The target was bacterial halohydrin epoxidase A: MKIALVTHARHFAGPAAVEALTRDGYTVVCHDATFADAAERQRFESENPGTVALAEQKPERLVDATLQHGEAIDTIVSNDYIPRPMNRLPIEGTSEADIRQVFEALSIFPILLLQSAIAPLRAAGGASVIFITSSVGKKPLAYNPLYGPARAATVALVESAAKTLSRDGILLYAIGPNFFNNPTYFPTSDWENNPELRERVERDVPLGRLGRPDEMGALITFLASRRAAPIVGQFFAFTGGYLP

The starting binder was a nanobody, numbered sequentially along its chain: EVQLVESGGGLVQPGGSLRLSCAASGFTFDYYWMYWVRQAPGKGLEWVATIDNKGDDTYYVDSVKGRFTISRDNAKKSLYLQMNSLRAEDTAVYYCARDDVPSYYPGVDYRRFAYRGQGTLVTVSS

Folding the sequences together gives this model.
Amino acid sequence: MKIALVTHARHFAGPAAVEALTRDGYTVVCHDATFADAAERQRFESENPGTVALAEQKPERLVDATLQHGEAIDTIVSNDYIPRPMNRLPIEGTSEADIRQVFEALSIFPILLLQSAIAPLRAAGGASVIFITSSVGKKPLAYNPLYGPARAATVALVESAAKTLSRDGILLYAIGPNFFNNPTYFPTSDWENNPELRERVERDVPLGRLGRPDEMGALITFLASRRAAPIVGQFFAFTGGYLP
Amino acid sequence: EVQLVESGGGLVQPGGSLRLSCAASGFTFDYYWMYWVRQAPGKGLEWVATIDNKGDDTYYVDSVKGRFTISRDNAKKSLYLQMNSLRAEDTAVYYCARDDVPSYYPGVDYRRFAYRGQGTLVTVSS
């Protein structure tokens, strides 16, 4: 039995990861803020056969909670996000509490998740750990002065930690999306209902369209398989060619 | 053509209240996050508050938290700022604003506060 952990399963790349890993024969153990509610866990599991919805919310406890459902974890998808308006918070005037929330969600959470995973993943002979980040972690934008650094921290984590964890068979990857159809940042209704959005994507994105959830899933399952293990510590732009 | 028209400014004593309004036209209002920004005499533009396109999430500059409330009515294409416990430092021209791209287009550079109205003056003086 192959076991995967997917964080924030209802948001961003979570649905793409859950669908692709389930189709690839994983039991997918999911975390989401809504799963504090037992009714939401039951609804998610009934809507997504082959999944387990965890009540656990703390990143440092998710790995142990996942191991209650199998002997080893084969892949972790750290799928971190913040609400869309927070990605544009300015330096000038933003409260310390809001600044801390951005870094907590996008930098601290994935660090604590990885930290808790090292010992059990090493004992099992390795796994893949895939961090869903953002293109702005590599290409800074003028009006993401808090979001950009918070995303860049996780890209740097992947690049640095791979230098020591790869020897344990723990293979780290970052995927940096932009122009990717997802419920948080590029919901389908926005695409279908806004010709201005379509024109801008056709103009600004070399691929000429949004990336699809199944295309994100294909990359996630490829990395989860560890079939190309010399690829480690890499950032994969998933942007249709937008990233320079 | 994008139009934003602010109203509701005036002279008020410290500790007083005002409610600003902004009437929007010429664009799909509920596709955009909306902002209040202000410009005190001799100063640059300062971000005051943000509200997302649905009205679910709000954010404020630290100096107005707990005193100001941003809200919107998408059916009326209107944006509001309730200002309570006003202070002398709140004296400024207040502008309703939006960016030059829809809120759901986050991965590109854009002109922040690209569209603003004429502004409405708020003077807080004893």

All structures and changes in binding described here came from computation, and none was measured.

## Variant 1: D52N

D52N removed the charge from a CDR2 aspartate that grazed the target's P85. When it was introduced, predicted binding weakened, and the mutation was dropped. N52 still grazed P85, but the binder's Y32 lost its hydrogen bond to target E196, suggesting an indirect cost.

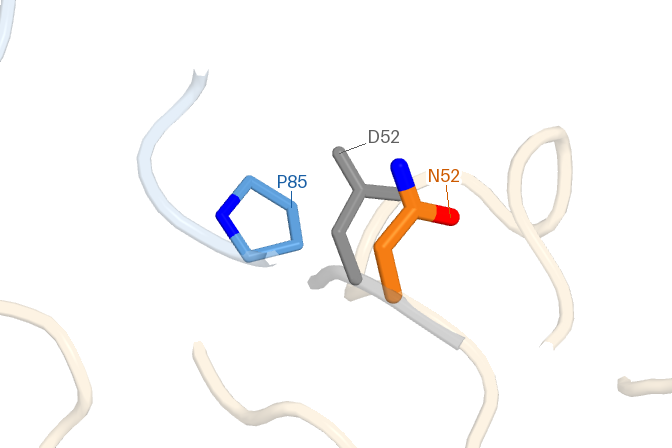
D52N beside target P85, with the old side chain gray, the new one orange and target residues blue. Throughout, dashed lines are the polar contacts of just the one model drawn; the text follows the consensus of the predictions, so the two can differ.

## Variant 2: Y35M

Y35M replaced a CDR1 tyrosine that lightly touched target R88. The computed verdict was much worse binding. The variant could not be placed reliably on the target, so no contacts explained the loss.

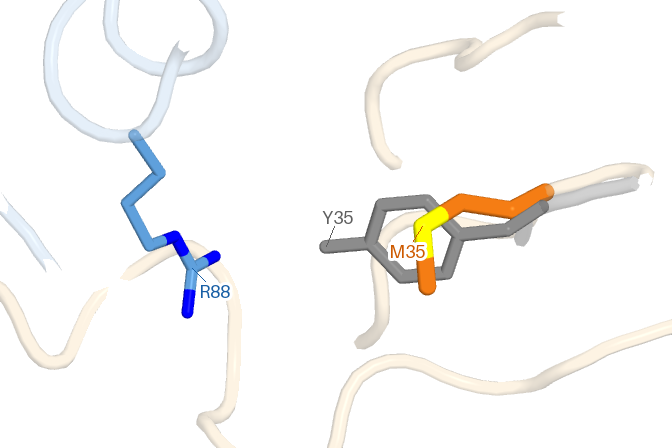
Y35M beside target R88.

## Variant 3: Y110W

Y110W enlarged a CDR3 ring that lay against target R88 and Y143. With it in place, predicted binding stayed about level, and tyrosine was retained. W110 kept only the Y143 contact, while binder Y105 gained one with target V201. Either aromatic side chain seemed acceptable.

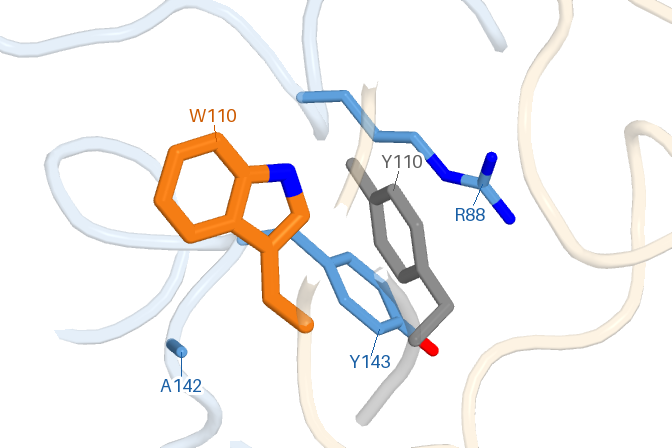
Y110W with target R88, A142 and Y143.

## Variant 4: Y31S+W33V

Y31S+W33V shrank two CDR1 aromatics. Y31 had touched target N193 and N194 and hydrogen-bonded to the N193 backbone, while W33 had covered target R84, P85 and R88. Modelled binding stayed about where it was, and the pair was not kept.

S31 only brushed target D190, and V33 had no consistent partner. The binder shifted, and its R98 formed a salt bridge with target E196, perhaps offsetting the lost packing.

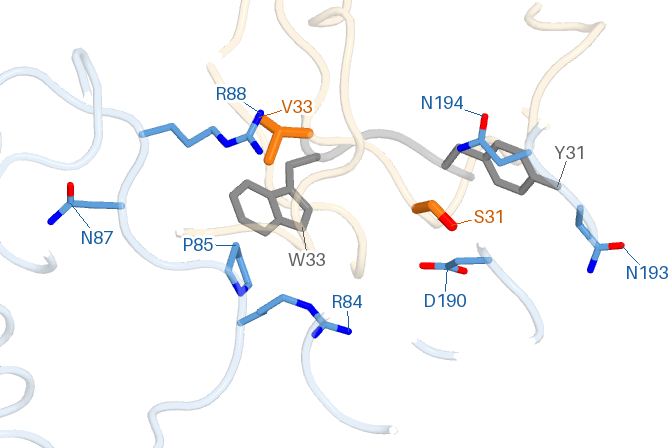
Y31S+W33V with target residues including R84, P85, R88, D190, N193 and N194.

## Variant 5: G107K

G107K added a long, charged side chain to a CDR3 glycine whose backbone hydrogen-bonded to target N178 and Y242. The mutation was predicted to be detrimental. No dependable pose emerged, so crowding by the lysine was only a guess.

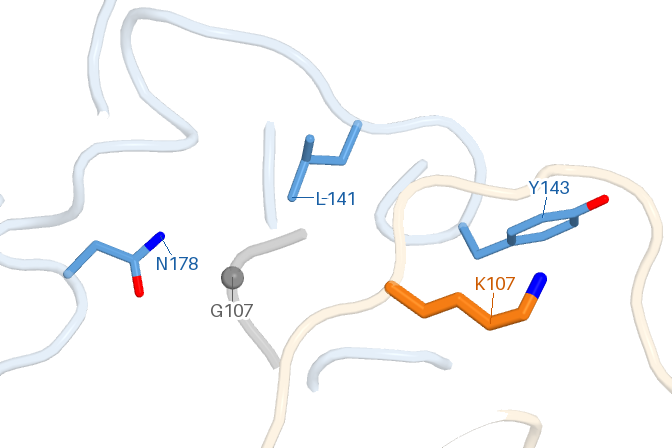
G107K laid onto the earlier design's pose, with target L141, Y143 and N178.

## Variant 6: W33I+R111P

W33I+R111P replaced the tryptophan over target R84, P85 and R88, along with a CDR3 arginine that had no lasting target contact. The prediction judged the pair beneficial, and this became the best design so far.

I33 rested against target R88, and P111 skimmed target Y143. Binder Y104 gained a hydrogen bond to target D190 and contact with P187. Proline restricts the backbone and may have steadied CDR3, but neither mutation was tested alone, so neither could take the credit.

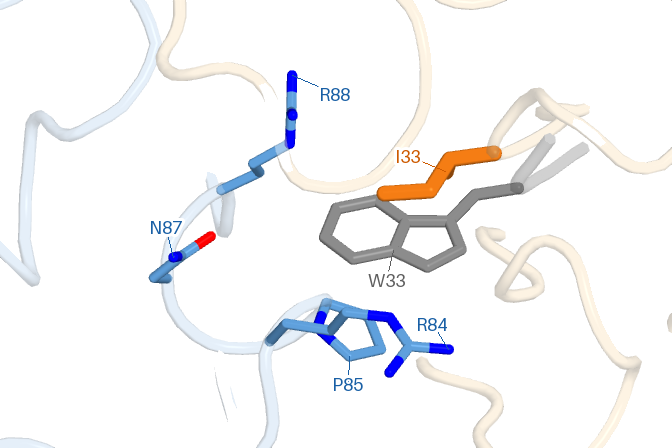
W33I with target R84, P85, N87 and R88.

## Variant 7: D100S

D100S shortened a CDR3 aspartate that now touched and hydrogen-bonded to target Y143. When it entered the best design so far, predicted binding weakened. S100 made only marginal contact with target R200, and the binder shifted, losing CDR1 hydrogen bonds to target N193 and E196. Serine may have lacked the reach or charge to hold the loop in place.

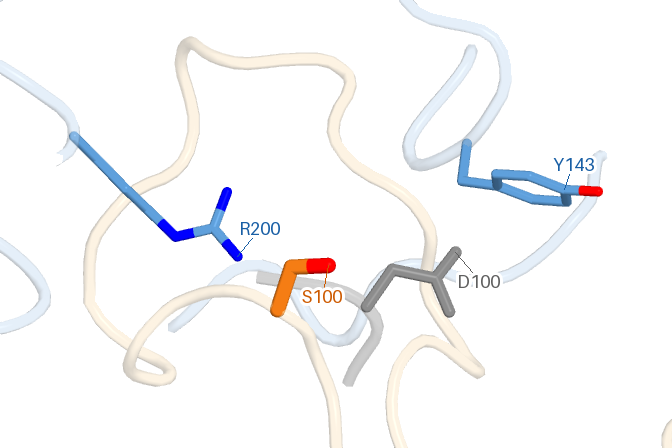
D100S with target Y143 and R200.

## Variant 8: G107W

G107W put the largest side chain on a glycine that by now only skirted target L141 and Y143. The verdict was a large predicted loss of binding.

W107 reached target I82, P85, L141, Y147 and Y185, but the binder moved, separating its Y59 from target P85 and its V61 from target G93. Together with G107K, this suggested that the loop needed glycine's small size or flexibility more than extra contacts.

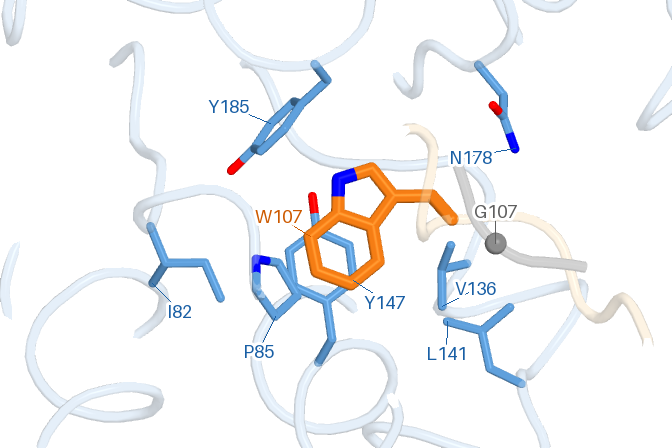
G107W, with the old binder laid onto the new pose, among target residues including I82, P85, L141, Y147 and Y185.

## Variant 9: K54G+D100F

K54G+D100F replaced a CDR2 lysine salt-bridged to target D190 and the aspartate bonded to target Y143. With both in place, computed binding fell sharply.

G54 had no stable contact, F100 leaned on target R200, and the pose shifted. The same CDR1 hydrogen bonds broke as with D100S, hinting again at a role for the aspartate, although the effect of K54G could not be separated.

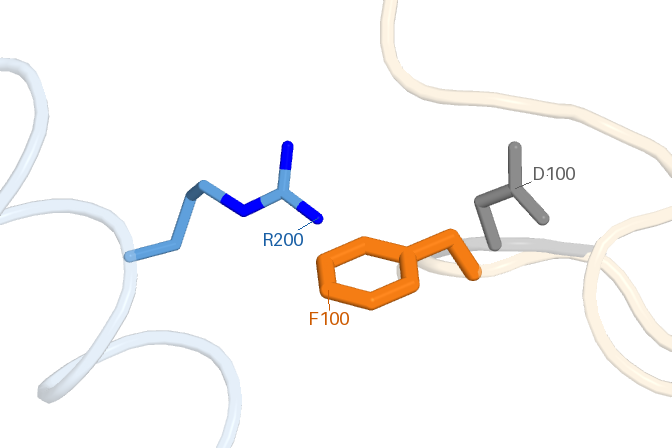
D100F beside target R200, with the old binder laid onto the new pose.

## Variant 10: R112S

R112S trimmed a CDR3 arginine that hydrogen-bonded to the backbone of target R88 and lay against Y143. The predicted consequence for complex formation was a large loss. S112 no longer engaged the target consistently. It was probably too short to stand in for arginine, which can reach a backbone carbonyl while resting on an aromatic ring.

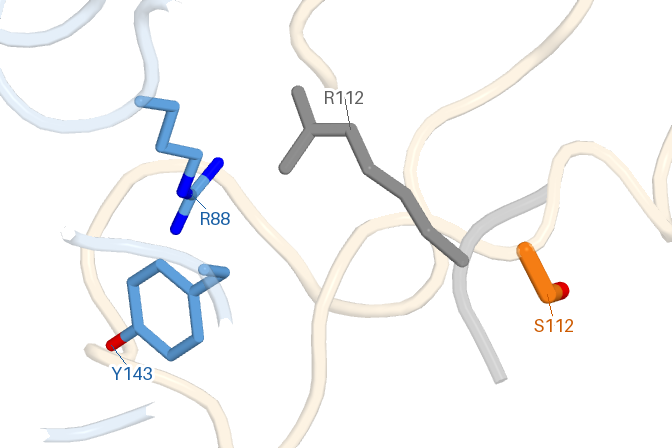
R112S with target R88 and Y143.

## Variant 11: Y35R

Y35R put a positive charge in place of the tyrosine at the edge of target R88. Here, modelled binding got much worse. R35 sat close to R88, and the like charges may have repelled. Yet neutral methionine had also fared badly, so losing the tyrosine itself, perhaps a support for the binder's loops, likely mattered.

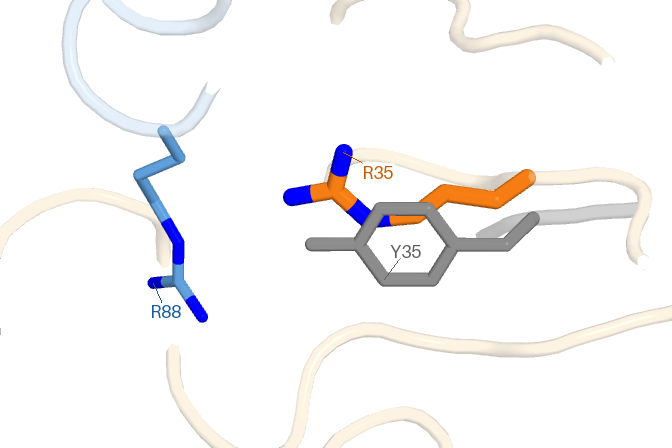
Y35R beside target R88.

## Variant 12: P102S

P102S replaced a CDR3 proline lying against target E196 and R200. It was predicted to be beneficial and joined W33I+R111P in the best design so far.

The S102 backbone hydrogen-bonded to target R88. Binder R98 gained a salt bridge with target E196, and binder Y32 a hydrogen bond to target N194. Removing the proline ring frees a backbone NH and allows more rotation, which may have let the loop settle better.

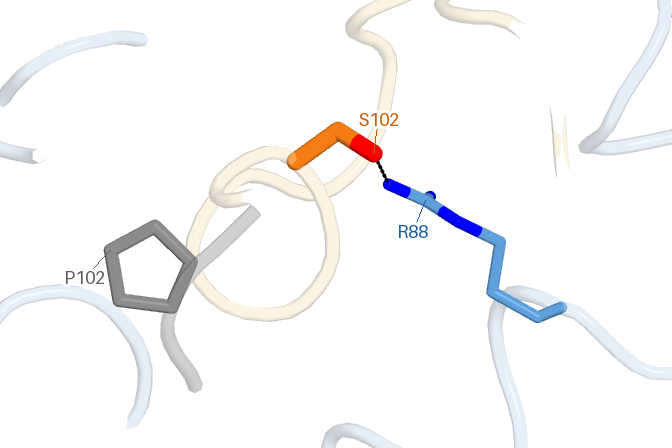
P102S beside target R88, with the old binder laid onto the new pose.

## Variant 13: P111R+R112L

P111R+R112L restored arginine where proline skimmed target Y143, and replaced the neighbouring arginine that held target R88 and Y143. When the pair was introduced, predicted binding weakened greatly.

L112 still touched Y143 but lost the hydrogen bond to the R88 backbone, and R111 only grazed Y143. As with R112S, that missing bond was a plausible cause, though losing the proline may have contributed.

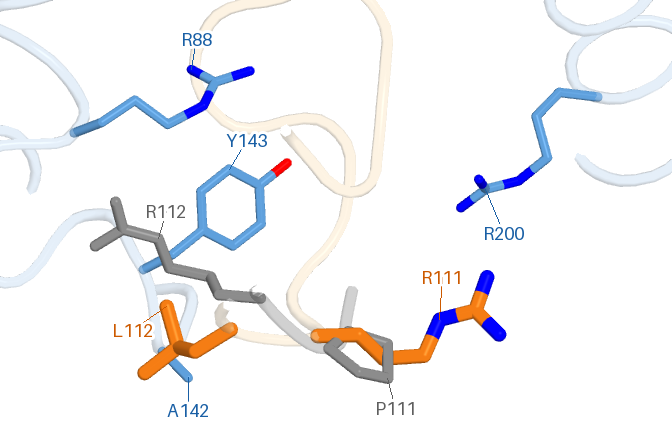
P111R+R112L with target R88, A142, Y143 and R200.

## Variant 14: Y31F

Y31F removed the hydroxyl from a tyrosine that hydrogen-bonded to target N193 and touched both N193 and N194. The computed verdict was essentially steady binding, and tyrosine stayed. F31 kept both contacts without the hydrogen bond, suggesting that the bond added little.

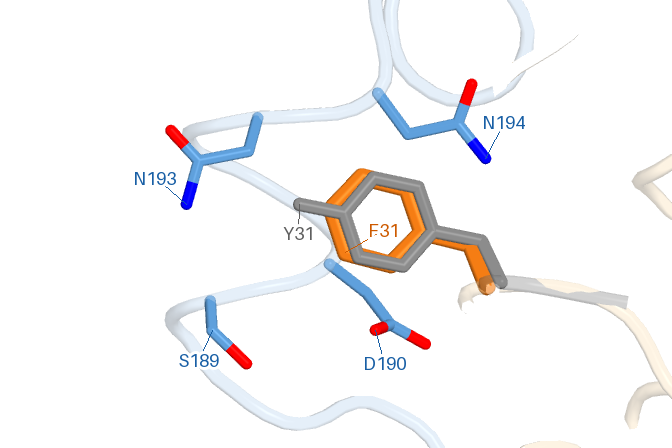
Y31F with target S189, D190, N193 and N194.

## The final design and what the target favored

The best design overall carried W33I+P102S+R111P: EVQLVESGGGLVQPGGSLRLSCAASGFTFDYYIMYWVRQAPGKGLEWVATIDNKGDDTYYVDSVKGRFTISRDNAKKSLYLQMNSLRAEDTAVYYCARDDVSSYYPGVDYPRFAYRGQGTLVTVSS

It was predicted to bind far better than the start, with moderate confidence in the modelled interface.

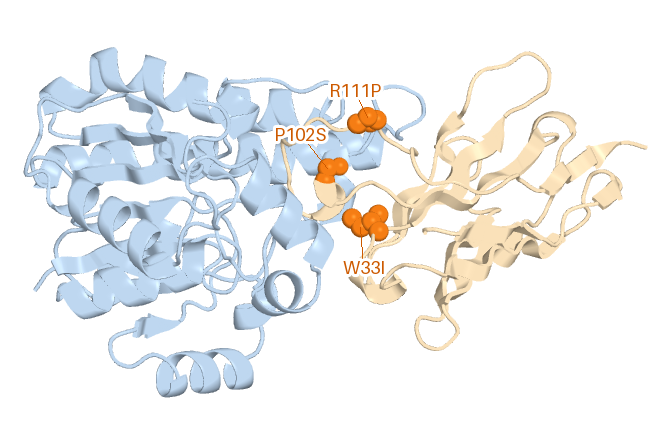
The final complex, with the target pale blue, the binder pale orange and the side chains changed by W33I+P102S+R111P as orange spheres.

The predictions favored an interface carried mainly by CDR3. Binder S102 and R112 hydrogen-bonded to target R88, while binder Y105, P106 and V108 offered nonpolar surfaces to target aromatics, including Y147, F179, F186 and Y242. Binder R98 and D100 paired with the opposite charges of target E196 and R200. Outside CDR3, binder W47 and Y59 covered target P85, M86, L89 and P90, and binder K65 paired with target D98. Many of these positions were never mutated, so their importance was inferred from contacts alone.

Among the binder positions tested, the predictions favored arginine at 112, glycine at 107, tyrosine at 35, aspartate at 52 and 100, serine over proline at 102, and isoleucine at 33 together with proline at 111. Positions 31 and 110 each tolerated another aromatic. The changes to avoid were adding bulk at 107, shortening R112, removing either aspartate, and replacing Y35, however slight its contact with the target appeared.